Student: The target is a DUF4313 domain-containing protein from Bacteroidales: MTGMHEKYSWEGIKFEIVFEDSQGNPLDAENMVFRFIYRDEAGQSCIISQNGDERINCVFRDGKLIGIFEPNTFRRGILTVERRFCREDPDFEKGYCPYGRQEATNIKII

The starting binder is this nanobody: QVQLQESGGGLVQAGGSLRLSCAASGRSVNDFAMGWFRKAPGKEREFVAAIEPGGDDTYYADSVKGRFAFSRDNAKNTVYLQMNSLKPEDTAVYYCVAIEATSSGPNRERIREYWGQGTQVTVSS

Modelled complex:
């Protein structure tokens, strides 16, 4: 019951993205390379990614990495996310990430 | 939380084989995206192999495809990296990693990394 966040399809959505070590201490999010692919139950999808200075649907502001979905990005249903993480590597132009499977989030579009 | 301990490293002749193990305690390896990374002197840490949480899908760096095989044994709470046809360029410290990603609290995505201490693999020519 608690933990599901319902959003209307016409709302914008903002959320913090936090990287931590095994002790729960924050890692430097500004330099992380990642691609998160969100999908709703209506076939809509949206990417949040960072690779160096190139950011898609996220901003780094006041020491925090903020993911942003504009209003009307999704239509309905529980958002799922596929997460890929890369460390910066000068030998890989696009970075390299372990593959992750689609997982449910705590966001539902109503 | 989860603690990871690698083992199985050592010295091997080129063309030989080794199997690395990564034993987990505290939580099931099945709950994480598990990976192997390696660090050779003078080089950045590089991805070697990954297995997705709860599934069978494995992924490999191009430099090791066809030679390395990643597997999981849930009964022993351990993941393995079988390394065949080893080359001198495979020489590195190999690290096991577990990655957990959850939505925690309102408006927050949390990604946590757990790293083992590493095991040395040395391939002589």
């Amino acid at each position: 019951m608690t933990g599901m966040h319902e959003k209307y399809s016409w709302e914008g959505i903002k959320f913090e993205i936090v990287f931590e070590d095994s002790q729960g201490n924050p890692l430097d999010a500004e330099n992380m390379v990642f691609r998160f692919i969100y999908r709703d139950e209506a076939g809509q999808s949206c990417i949040i990614s960072q690779n160096g200075d190139e950011r898609i649907n996220c901003v780094f502001r006041d020491g925090k990495l903020i993911g942003i979905f504009e209003p009307n990005t999704f239509r309905r249903g529980i958002l799922t996310v596929e997460r890929r993480f890369c460390r910066e590597d000068p030998d890989f132009e696009k970075g390299y990430c372990p593959y992750g499977r689609q997982e449910a989030t705590n966001i539902k579009i109503i | 939380q989860v603690q990871l301990q690698e083992s199985g490293g050592g010295l091997v002749q080129a063309g030989g084989s080794l199997r690395l193990s990564c034993a987990a305690s505290g939580r099931s390896v099945n709950d994480f995206a598990m990976g192997w990374f390696r660090k050779a002197p003078g080089k950045e840490r590089e991805f070697v192999a990954a297995i997705e949480p709860g599934g069978d899908d494995t992924y490999y760096a191009d430099s090791v495809k066809g030679r390395f095989a990643f597997s999981r044994d849930n009964a022993k709470n351990t993941v393995y990296l079988q390394m065949n046809s080893l080359k001198p360029e495979d020489t590195a410290v190999y690290y096991c990693v577990a990655i957990e990603a959850t939505s925690s609290g309102p408006n927050r995505e949390r990604i946590r990394e757990y790293w083992g201490q590493g095991t040395q693999v040395t391939v002589s020519s």

With each chain numbered sequentially, how does it sit?

Tutor: CDR3 runs alongside a target strand, with binder Asn107, Glu109, Ile111 and Glu113 making backbone hydrogen bonds to the stretch from target Glu16 to Ser22. Binder Glu109 forms a salt bridge with target Arg83, while CDR2 rests against the target loop around Tyr99. All structures and binding effects here are computed, so experiments might disagree.

Student: The first round is S104E, at a CDR3 serine with no lasting target contact. Is binding tightened or loosened?

Tutor: Tightened, by the look of the prediction. Glu104 only grazes target Asn106, but binder Ser103 gains a hydrogen bond to target Arg83, so the benefit may be indirect. S104E joins the parent sequence, the best design so far.

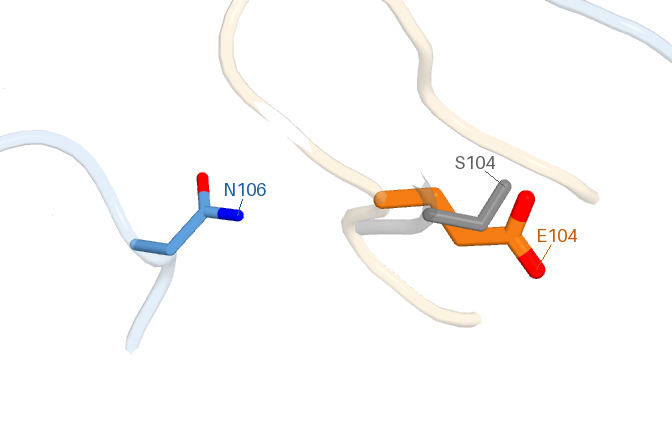
S104E is shown with the old side chain in gray, the new one in orange and target Asn106 in blue. In every panel, a dashed line is a polar contact in that particular model; the description keeps to bonds found in a majority of the models.

Student: In CDR2, Tyr59 lies against target Pro98. Is the Y59V variant worse at binding than the parent sequence?

Tutor: No, they're predicted to be comparable. Valine still meets that proline, suggesting the contact needs no aromatic ring. The parent keeps tyrosine.

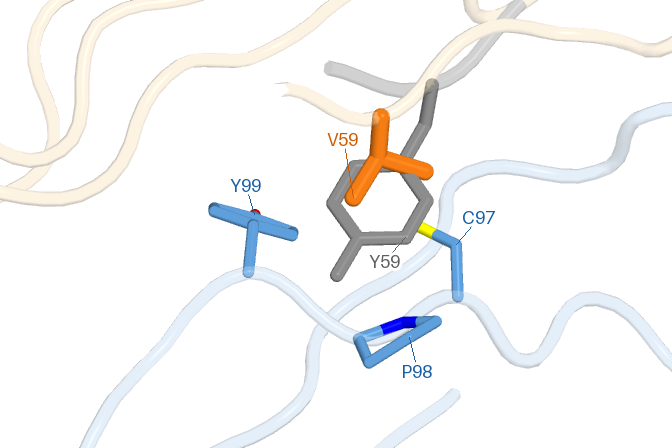
Y59V is shown beside target Cys97, Pro98 and Tyr99.

Student: Gly105 in CDR3 brushes target His5 and Asn106. Is the nanobody a worse binder after G105E?

Tutor: No, it's expected to bind about the same. Glutamate settles against target Gly3 and His5, but binder Pro106 leaves that histidine, so gains and losses may cancel. The mutation isn't kept.

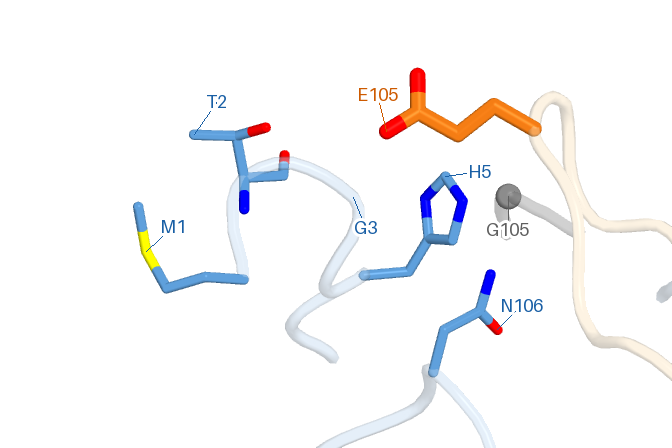
G105E is shown with target Gly3, His5 and Asn106.

Student: Thr102 in CDR3 just reaches target Arg83. Does the T102D variant bind more tightly than the parent sequence?

Tutor: No, predicted binding is weaker. Despite the nearby positive charge, aspartate finds no steady partner, and binder Arg112 loses its packing against target Asp21 and Ser22. An opposite charge alone is apparently not enough to make a salt bridge.

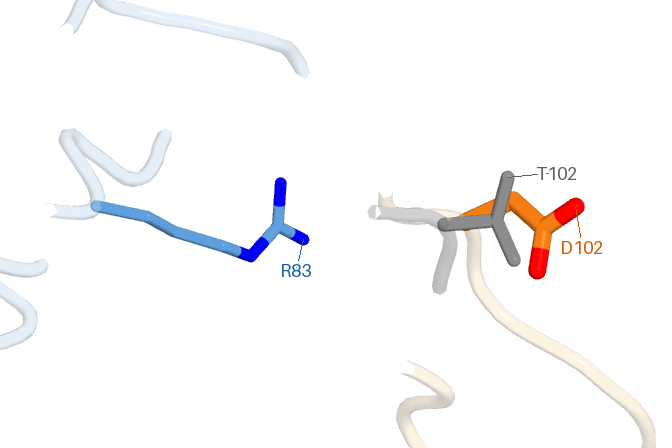
T102D is shown near target Arg83.

Student: Next, G105I replaces that lightly engaged glycine, together with E113Y. Glu113, also in CDR3, touches target Leu27 and pairs backbones with target Glu20 and Ser22. What's your best estimate: do they strengthen, weaken or preserve binding?

Tutor: They strengthen it, by this prediction, and both are carried forward. Ile105 nestles against target Phe15, Thr105 and Ile107, with a backbone hydrogen bond to target Asn106. Tyr113 keeps the backbone pairing and meets target Phe19. Added hydrophobic packing probably helps, though this round can't divide the credit.

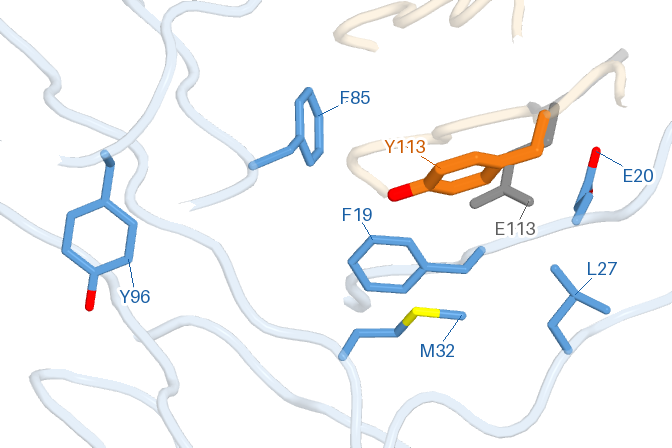
E113Y is shown with target Phe19, Glu20 and Leu27.

Student: Ala33 in CDR1 rests on target Tyr99, and binder Ile105 has those new contacts. Is binding preserved, improved or reduced following A33I with I105S?

Tutor: Reduced, in the model. Ile33 reaches target Phe85 and Gly100, but Ser105 only skims target His5 and Asn106. Lost hydrophobic packing at binder position 105 is a plausible cause, although two things change at once.

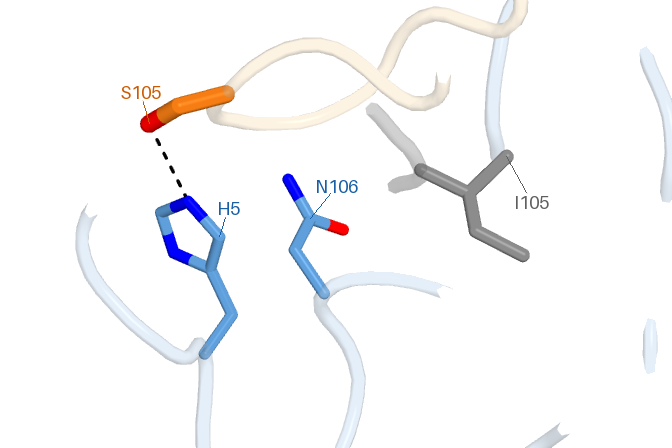
I105S is shown near target His5 and Asn106, with the old binder overlaid on the new pose.

Student: Back to binder Thr102, at the edge of target Arg83. With T102K, is binding tightened or loosened?

Tutor: Seemingly neither, as modelled, so threonine stays. Lysine also makes only glancing contact with the arginine, perhaps because its flexible chain can keep the like charges apart.

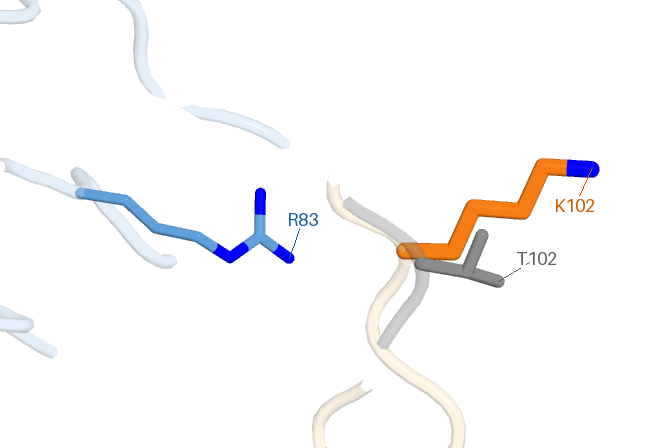
T102K is shown near target Arg83.

Student: Binder Ile105 lies against target Phe15, Thr105 and Ile107. Is the I105V variant worse at binding than the parent sequence?

Tutor: Yes, it's predicted to be worse. Valine gives up those contacts and lies on target Gly3 instead. It is just one carbon smaller, so this patch seems to need reach as well as hydrophobicity.

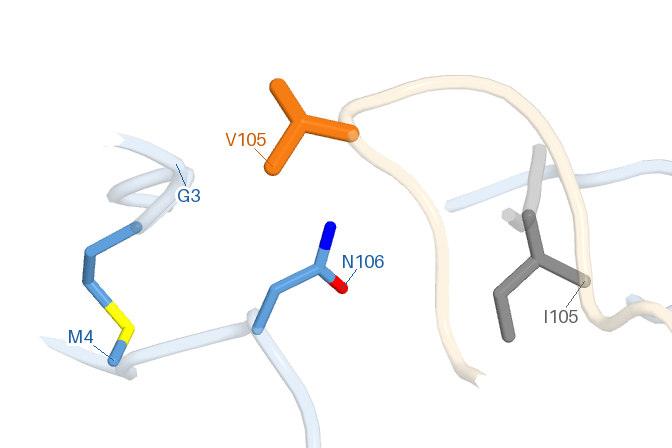
I105V is shown with target Gly3, Met4 and Asn106, with the old binder overlaid on the new pose.

Student: Now A33I comes alone, replacing the alanine on target Tyr99. Does that make a worse binder?

Tutor: No, computed binding is about the same, and alanine stays. Ile33 touches target Phe85 as well as Tyr99, but binder Ile99 loses that tyrosine, possibly an even trade. This points to I105S as the damaging half of the earlier pair.

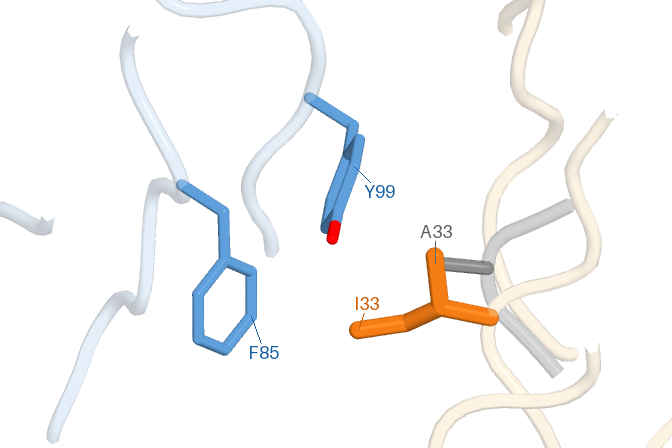
A33I is shown with target Phe85 and Tyr99.

Student: Ser103 in CDR3 sits against target Thr105. Does the S103F variant bind more tightly?

Tutor: No, modelled binding is weaker. The ring contacts target Phe15, Thr105 and Asn106, but the pose shifts and binder Ile105 loses its hydrophobic patch. The two side chains probably compete for the same space.

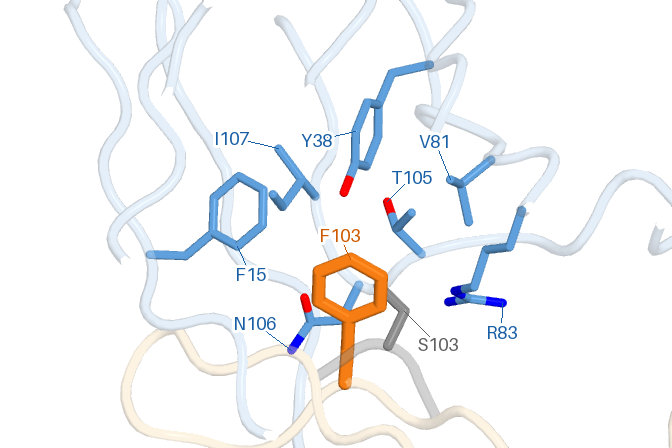
S103F is shown with target Phe15, Thr105, Asn106 and Ile107.

Student: Pro53 in CDR2 touches target Gly100. Would you estimate that P53K strengthens, weakens or preserves binding?

Tutor: Strengthens, according to the model, and it enters the parent sequence. Lys53 forms a salt bridge with target Glu103, leans on target Tyr99 and makes a backbone hydrogen bond with it. Lysine offers both a positive charge and a backbone NH that proline lacks, and either could contribute.

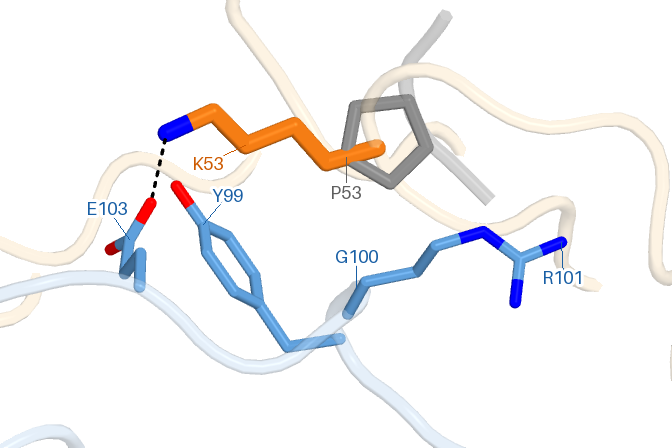
P53K is shown with target Tyr99, Gly100, Arg101 and Glu103.

Student: Binder Ala33 still rests on target Tyr99. Is binding preserved, improved or reduced following A33K?

Tutor: Reduced, by prediction. Lys33 hydrogen-bonds to the backbone of target Arg83, but binder Lys53 and Ala101 both lose their hydrogen bonds to target Tyr99. A long, charged side chain here seems to unsettle its neighbors.

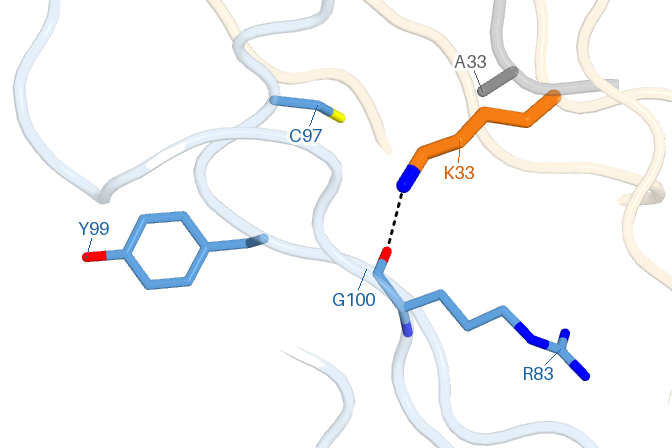
A33K is shown with target Arg83, Cys97, Tyr99 and Gly100.

Student: Arg110 in CDR3 lies against target Glu20. With R110I, is binding tightened or loosened?

Tutor: Loosened, the model suggests. Isoleucine keeps that contact, but binder Arg108 loses its salt bridge to the same glutamate. Removing positive charge beside an acidic residue may also cost something.

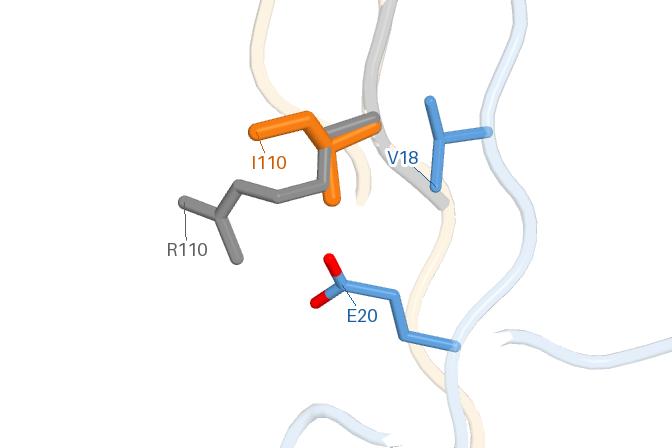
R110I is shown with target Val18 and Glu20.

Student: Ile111 in CDR3 fits against target Phe19, Phe36 and Phe85. Is the I111L variant worse at binding than the parent sequence?

Tutor: Yes, worse as computed. Leucine keeps the backbone bonds to target Val18 and Glu20 but misses target Phe85, which binder Ile99 now touches. The two isomers branch differently, so shape likely matters in this aromatic cluster.

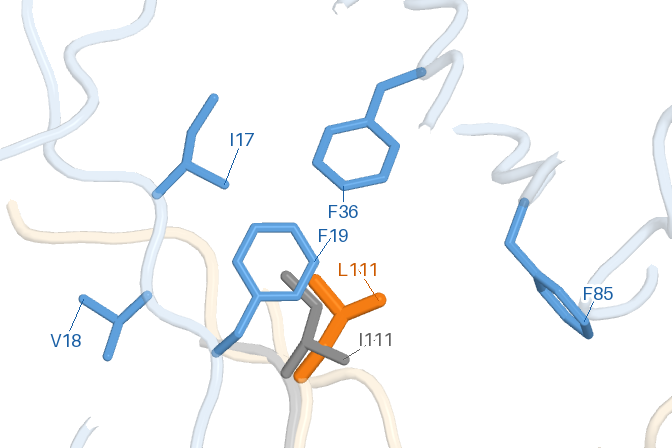
I111L is shown with target Phe19, Phe36 and Phe85.

Student: T102V again replaces the threonine that grazes target Arg83. Is the nanobody a worse binder afterward?

Tutor: Yes, it's expected to bind worse. Valine has a methyl in place of the hydroxyl and grazes the arginine just as lightly. The contacts don't explain the loss.

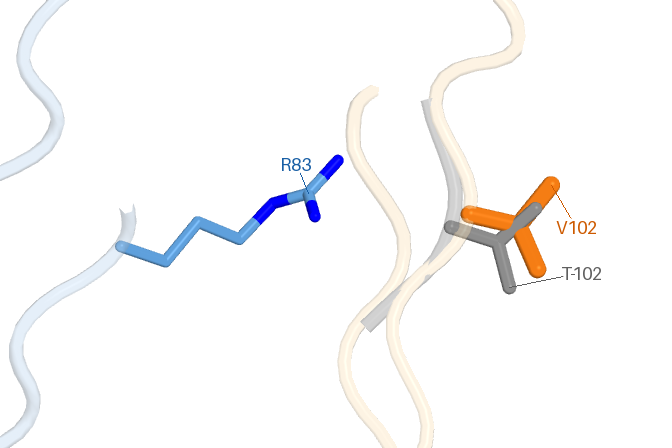
T102V is shown near target Arg83.

Student: Glu52 in CDR2 skims target Pro98 through Arg101, and Pro106 in CDR3 rests on target His5 and Lys7. Does the variant with E52D and P106S bind more tightly?

Tutor: No, predicted binding is far weaker. Asp52 meets target Pro98, Ser106 scarcely reaches target His5, and binder Ile105 loses target Phe15, Ile107 and its hydrogen bond to Asn106. Proline's rigidity may hold the neighboring isoleucine in place, but neither mutation is tested alone.

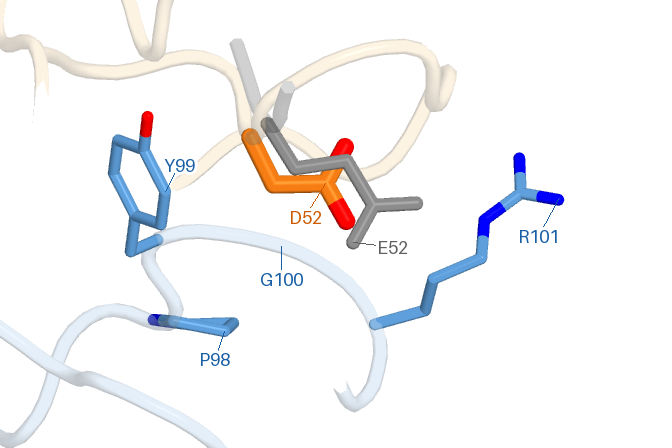
E52D is shown with target Pro98, Tyr99, Gly100 and Arg101.

Student: Which design comes out best overall?

Tutor: The one carrying P53K, S104E, G105I and E113Y. It is predicted to bind far better than the start, with a confidently modelled interface: QVQLQESGGGLVQAGGSLRLSCAASGRSVNDFAMGWFRKAPGKEREFVAAIEKGGDDTYYADSVKGRFAFSRDNAKNTVYLQMNSLKPEDTAVYYCVAIEATSEIPNRERIRYYWGQGTQVTVSS

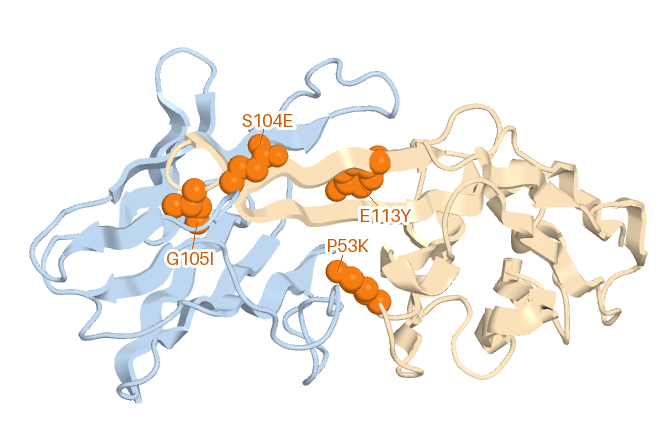
The final complex is shown with the target in pale blue, the binder in pale orange and the mutated side chains as orange spheres.

Student: So what does this target want from a binder?

Tutor: The predictions favor a CDR3 that pairs backbones with target Glu16 to Ser22, with binder Glu109 facing target Arg83 and arginines around target Glu20. They favor isoleucine at binder 111, against the three phenylalanines, and at binder 105, against target Phe15 and Ile107, probably supported by binder Pro106. Lysine suits binder 53, near target Glu103, and glutamate suits binder 104. Tyrosine fits at binder 113, though its own contribution is unresolved.

On the binder, they disfavor shrinking 105, swapping to leucine at 111, or placing a bulky ring at 103, lysine at 33, isoleucine at 110, or aspartate or valine at 102.